Designing a nanobody against an archaeal HhH-GPD protein

The surface we will look at was a patch of helices and loops, where nonpolar side chains lay among polar and charged ones. It belonged to our target, an HhH-GPD domain-containing protein from Candidatus Bathyarchaeota, and the binder modelled to cover it was a nanobody.

The target's sequence was: MKARKKPNEALDRILSIYPRRWTPNREDPFKALIRTILSQNTNWRNEDKAYRRLEEAISVTPNTISAASFTDIADAIHPAGMYNQRSTIIKEVTKKVLALYDGDLTQVLSKPYPEAREELMKLPGVGKKTADVVLLFNAGKLVLPVDRHIARISKRLGLVPSNADYDTIRLTIEGGTAPENYMDAHIKLIQFGRDVCRAIKPRCGICPISDLCSFPTEAVRNKKSPNETESSLKRRKRAE

The starting nanobody was: EVQLVESGGGLVQAGGSLRLSCVASGITVEDAFLAWYRQPPGNERDWVATIWGDFTNYADSVKGRFTVSRDNAKNTLYLQMNSLEPEDTATYYCWDLPNDIWGQGTLVTVSS

Here is the predicted structure of the unmutated complex.
């Protein structure tokens, strides 16, 4: 059986770029859930701004969010974008948290990982990634959430097939990362995806793992150099 | 706090040479992931060169003419620019990738 490139080498290099260590977020689980919903497809500055505006205007608790008007929530979270849709999700999540857990998410977060994730995913707008973020950063579960940046990096590197699903990517990255580094890996892979391995115009020139990456090699192979001799080009085409 | 200060820019004739400096504080240049970028007048910032540990790489337009290096004792990043062309005219910036910190820039003007 041929092994894929070992994920730990590529991941270790990426993590080494960013020397800072992540520390656990000890904030209230409901606040963390709302913040995580706001982070969907949003940069950290806009997420932080939206969350702080919401906290200042309304306070972020199950009771205060439940009581707040849709308009006040939407205005507060405007910097995060998709603010009408997200305001609806926030109100519906809050109703469910009150109805199912009496406003106390610690009941859910204390369960073993498979059950805790399934319970969180019953909440509107909470998919696998959002649930896993809360479970890792607030509940200390050993799960490495897969953001769209992490998925893109994993696929471009050739760590997973291009059509790999969420859990295939998650298990692959977890297998290449020491569990004590899951928080750092999540944050640093996202930073790498924003800074270097961007969705549009990736900065492959500054990428220190290009030697382990199929993506720029495939792109270079599809372009002929003007300096290649005619005979060497014919040999390569025949060998293909 | 991380700070980067570029210097060494100026006016130079085509074919000439300049060495740019980027003095760092708040990080150790030996361990840092650093890059040189340049911004031609009225254009976007373009990548020039990168250094991190033993890794170096250069934009195609500067390969063989520019060399990135560092002096760990002075905590300074350098860009040696040789065989300068008018197209090299730009403001040159050093960048600390992990902290997303840029210096103020130093202007290089290459006259024909």
């Amino acid at each position: 059986m041929k092994a894929r490139k070992k994920p730990n080498e590529a991941l270790d290099r990426i993590l080494s770029i960013y020397p800072r260590r992540w520390t656990p977020n000890r904030e209230d689980p409901f606040k963390a859930l709302i913040r995580t919903i706001l982070s969907q497809n949003t940069n950290w500055r806009n997420e932080d701004k939206a969350y702080r505006r919401l906290e200042e205007a309304i306070s972020v608790t199950p009771n205060t969010i439940s009581a707040a008007s849709f308009t006040d929530i939407a205005d507060a979270i405007h910097p995060a974008g998709m603010y009408n849709q997200r305001s609806t999700i926030i109100k519906e999540v809050t109703k469910k948290v009150l109805a199912l857990y009496d406003g106390d998410l610690t009941q859910v977060l204390s369960k073993p990982y498979p059950e805790a994730r399934e319970e969180l995913m019953k909440l509107p707008g909470v998919g696998k990634k959002t649930a896993d973020v809360v479970l890792l950063f607030n509940a200390g579960k050993l799960v490495l959430p897969v953001d769209r940046h992490i998925a893109r990096i994993s696929k471009r590197l050739g760590l997973v097939p291009s059509n790999a699903d969420y859990d295939t990517i998650r298990l692959t990255i977890e297998g290449g990362t020491a569990p004590e580094n899951y928080m750092d890996a999540h944050i640093k892979l996202i930073q790498f995806g924003r800074d270097v391995c961007r969705a549009i115009k990736p900065r492959c020139g500054i990428c220190p793992i290009s030697d382990l990456c199929s993506f720029p090699t495939e792109a270079v192979r599809n372009k002929k150099s003007p300096n290649e001799t005619e005979s060497s080009l014919k040999r390569r085409k025949r060998a293909e | 706090e991380v700070q980067l200060v570029e210097s060494g820019g100026g006016l130079v004739q085509a074919g000439g040479s300049l060495r740019l400096s980027c003095v760092a504080s708040g990080i150790t240049v030996e361990d840092a992931f650093l890059a040189w970028y340049r911004q031609p007048p009225g254009n976007e910032r373009d990548w020039v060169a990168t250094i991190w540990g033993d890794f170096t790489n250069y934009a195609d337009s500067v390969k063989g003419r520019f060399t990135v290096s560092r002096d760990n004792a002075k905590n300074t990043l350098y860009l040696q620019m040789n065989s300068l062309e008018p197209e090299d005219t730009a403001t040159y910036y050093c960048w600390d990738l992990p902290n997303d910190i840029w210096g103020q820039g130093t202007l290089v003007t290459v006259s024909s």

All structures and binding outcomes here were computed predictions, and none was measured. Residues were numbered sequentially along each chain, not by an antibody scheme. A script chose the mutations and applied them to the best design so far, which I will call the working design. At the outset, the nanobody could not be placed reliably on the target.

1. We begin with D100→E, in the nanobody's CDR3 loop, where the aspartate had no identifiable partner. This variant scored below the working design. Its placement was also uncertain, so no contact could explain the cost of lengthening an acidic side chain by one carbon.

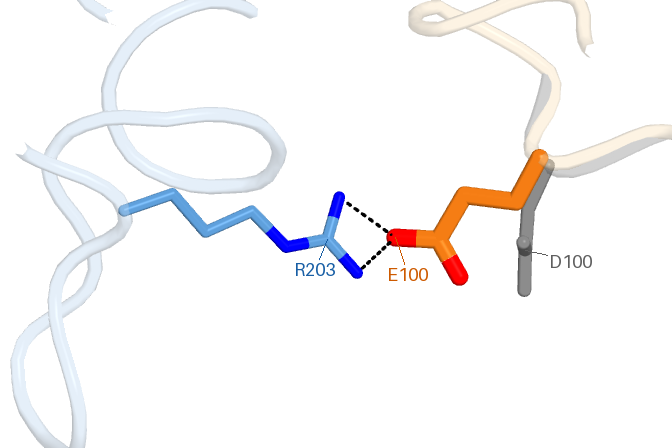
D100→E is shown with target R203, with the old side chain in gray, the new one in orange and the target in blue. In every panel, a dashed line is a polar contact in that particular model; only those that persist from model to model count as bonds in the text.

2. Next came N57→E in CDR2, with L97→Y and D100→E in CDR3, all at positions without known contacts. The calculation disfavored the combination. An extra negative charge and an aromatic ring produced no dependable binding mode, and their effects could not be separated.

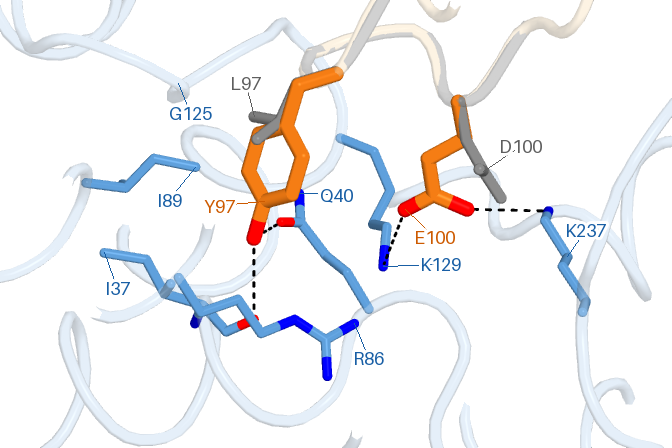
L97→Y and D100→E are shown with target residues including I37, Q40, R86 and I89.

3. F55→Y added a hydroxyl in CDR2, while L97→E and P98→L gave CDR3 a charge and removed its proline. What the old residues touched was unknown. Predicted affinity was lower, and without a trustworthy complex the reason stayed open.

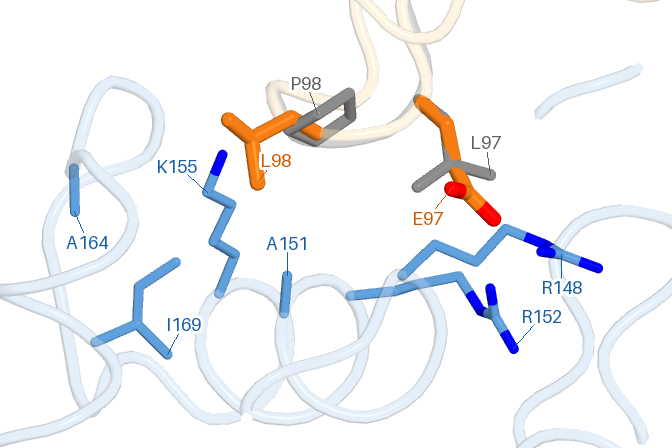
L97→E and P98→L appear with target residues including R148, A151, R152 and K155.

4. Now consider G53→R in CDR2, with L97→F and P98→A in CDR3, again with no established contacts to lose. The variant ranked worse. Replacing glycine and proline can change the shapes a loop adopts, but the model was too uncertain to show whether that mattered.

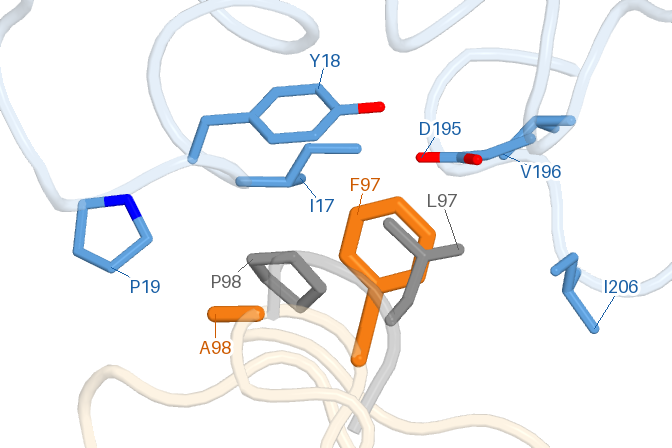
L97→F and P98→A are drawn with target I17, Y18, P19, D195, V196 and I206.

5. F33→L in CDR1 came with T50→Y and F55→Q in CDR2, removing two aromatic rings and introducing another. None of the original residues had a defined partner. The result was inferior by the score, and the nanobody still had no settled site.

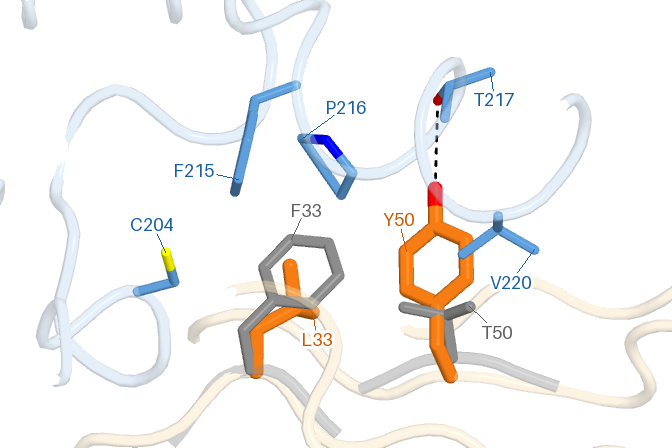
F33→L and T50→Y are shown with target C204, F215, P216, T217 and V220.

6. F33→W, on its own, enlarged a CDR1 ring whose contacts were unknown. It scored below the working design. This position may have had little use for more bulk, although no reliable structure backed that inference.

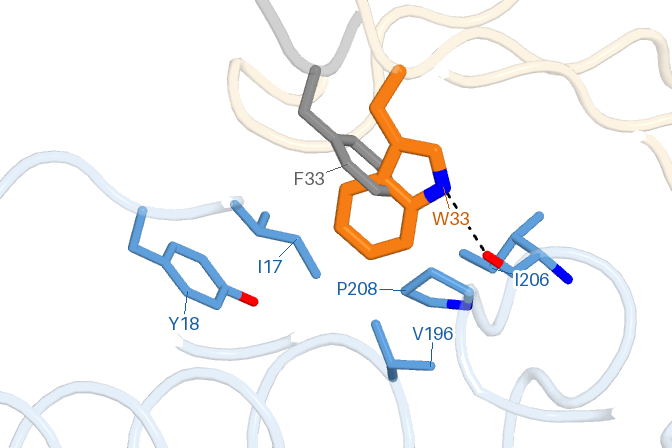
F33→W appears with target I17, Y18, V196, I206 and P208.

7. L97→F, P98→V and N99→L made a stretch of CDR3, so far without assigned contacts, more hydrophobic. Predicted affinity came out lower. The added nonpolar surface did not give the nanobody a definite place to sit.

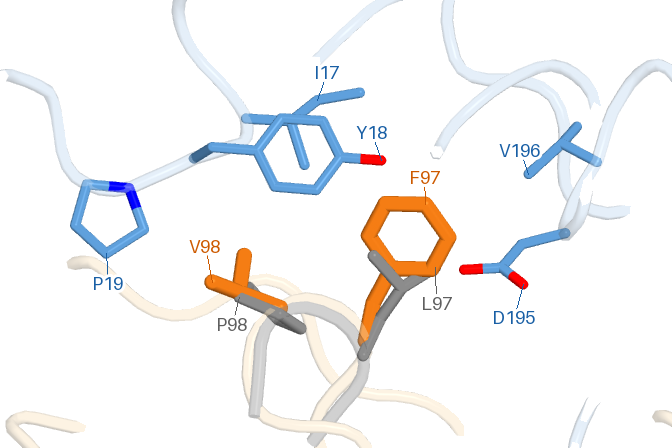
L97→F and P98→V are drawn with target I17, Y18, P19, D195 and V196.

8. N57→R put a positive charge in CDR2, while L97→D and N99→Y put an acid and a ring in CDR3. The old side chains had no known partners. This variant was disfavored by the calculation, and its doubtful placement offered no explanation.

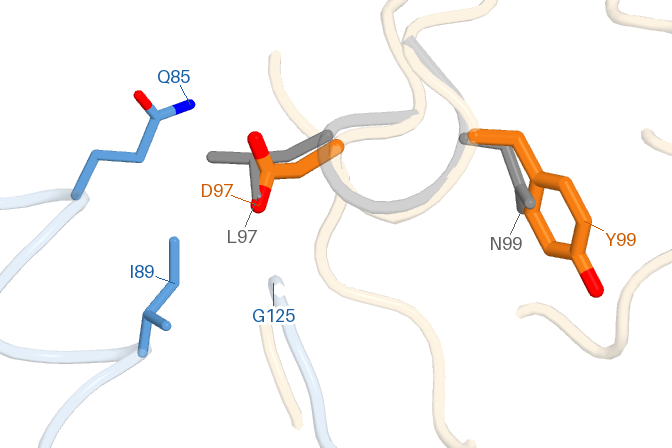
L97→D and N99→Y are shown with target Q85, I89 and G125.

9. W52→F shrank a CDR2 ring, and P98→K and D100→N shifted CDR3 toward positive charge, all at positions with undetermined contacts. The variant ranked worse and gave no dependable complex to interpret. The starting sequence remained the working design.

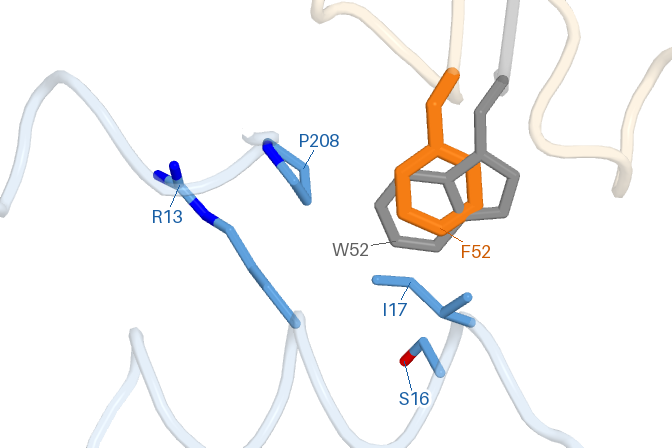
W52→F appears with target R13, S16, I17 and P208.

10. F33→L, G53→R and D100→N changed one residue in each CDR, none with an established contact. This variant scored far above the working design and replaced it. The nanobody now had a well-defined position. Its L33 rested against target I17 and P208, its R53 grazed target S16, and its N100 made no lasting contact. Leucine plausibly suited that nonpolar pair, but no single mutation could take the credit. Notice that each had already appeared in a disfavored variant, so the combination seemed to matter.

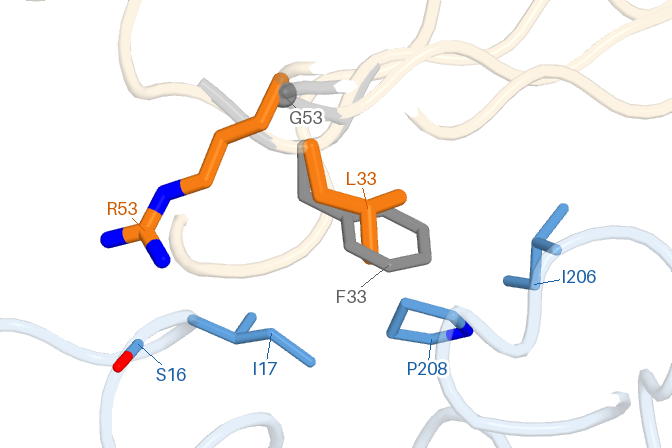
F33→L and G53→R are drawn with target S16, I17, I206 and P208.

11. The next variant combined W52→F and D54→S in CDR2 with P98→A in CDR3. The nanobody's W52 had lain against target R13, S16, I17 and P208, and its P98 against target I17 and Y18, while D54 had no steady partner. Predicted affinity was higher, and all three mutations were kept. F52 gave up target R13 but held the rest, S54 still had no steady partner, and A98 only brushed target I17, Y18 and P19. The nanobody's L97 also moved from target Y18 to I17. Smaller side chains may have let the loops settle more comfortably around I17, though the contacts alone did not explain the gain.

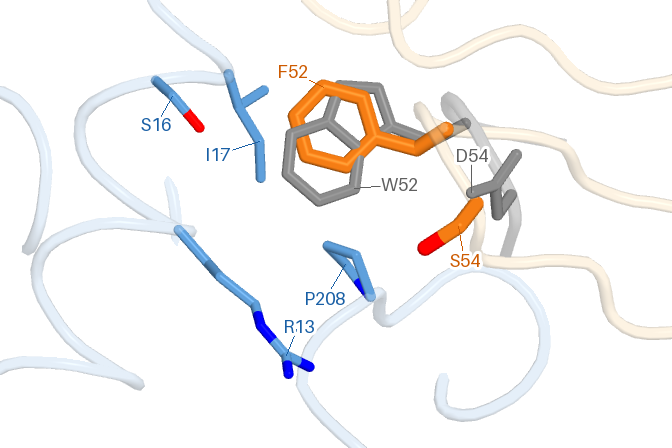
W52→F and D54→S are shown with target R13, S16, I17 and P208.

12. N57→Y replaced a CDR2 asparagine that had formed a hydrogen bond to the backbone of target G205. The variant ranked far worse, so N57 stayed. With tyrosine there, the nanobody could no longer be placed reliably. Glycine leaves its backbone accessible to a short amide, and the much larger tyrosine probably could neither reproduce that bond nor fit the same space.

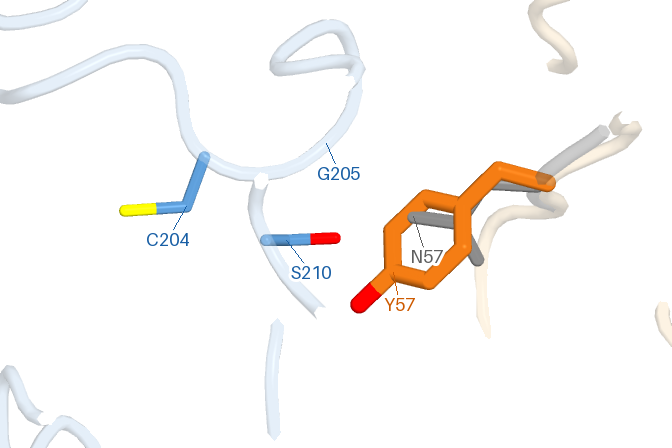
N57→Y appears with target C204, G205 and S210.

13. F52→Y added a hydroxyl to the CDR2 ring that sat against target S16, I17 and P208. By the score this was inferior, and F52 was retained. Tyrosine kept only the contact with target I17. Its hydroxyl, needing room and a polar partner, may have drawn the ring away from the other two.

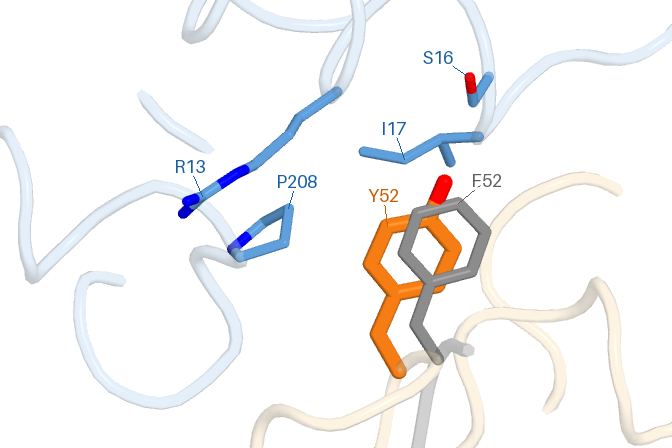
F52→Y is drawn with target R13, S16, I17 and P208.

14. L97→F exchanged a CDR3 leucine that had touched target I17, D195 and V196 for an aromatic residue. The calculation favored it, and it entered the working design. Phenylalanine kept those contacts and reached target Y18 and I206 as well. The nanobody shifted, bringing its F55 onto target D211 and its A98 more firmly onto target P19, while its framework W47 left target I206. The broader ring probably covered this largely nonpolar surface more fully, though the shift may also have contributed.

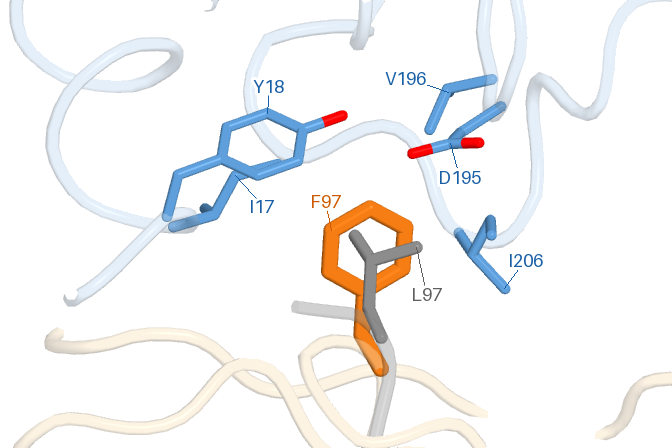
L97→F is shown with target I17, Y18, D195, V196 and I206.

That variant was the best overall, ranking far better than the start and forming a confidently predicted interface. It carried F33→L, W52→F, G53→R, D54→S, L97→F, P98→A and D100→N.

Its sequence was: EVQLVESGGGLVQAGGSLRLSCVASGITVEDALLAWYRQPPGNERDWVATIFRSFTNYADSVKGRFTVSRDNAKNTLYLQMNSLEPEDTATYYCWDFANNIWGQGTLVTVSS

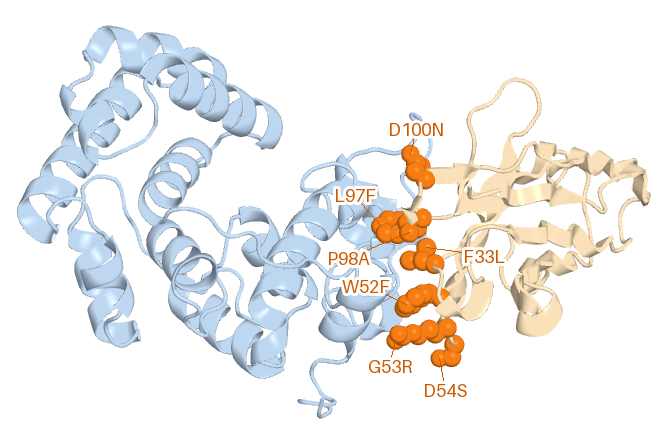
The whole final complex is shown with the target in pale blue, the nanobody in pale orange and the side chains that differ from the start as orange spheres.

So what did this target want from a binder? The predictions favored nonpolar cover for a patch built around target I17, Y18, V196, I206 and P208. The nanobody's L33 and F52 shared target I17 and P208, while its F97 spanned target I17, Y18, D195, V196 and I206. Around them, its W95 met target I206, its small A98 met target P19, and its F55 lay along target C207, P208 and D211. Single mutations supported phenylalanine over tyrosine at 52 and over leucine at 97; the other packing residues were less directly tested.

The predictions also favored short polar side chains beside target G205. The nanobody's T50 and N57 both hydrogen-bonded to that backbone, with its W47 resting on the same glycine, while its R53 bonded to target S16.

The clearest thing to avoid was a bulky tyrosine at nanobody position 57. A hydroxyl on the ring at 52 was also disfavored, as were tryptophan at 33 and glutamate at 100 in the starting design. Context mattered, too: G53→R, L97→F and P98→A together lowered the starting design's predicted affinity, yet all three ended up in the best one. The calculation favored the ring at 97 only once the rest of the nanobody had a definite place on the target.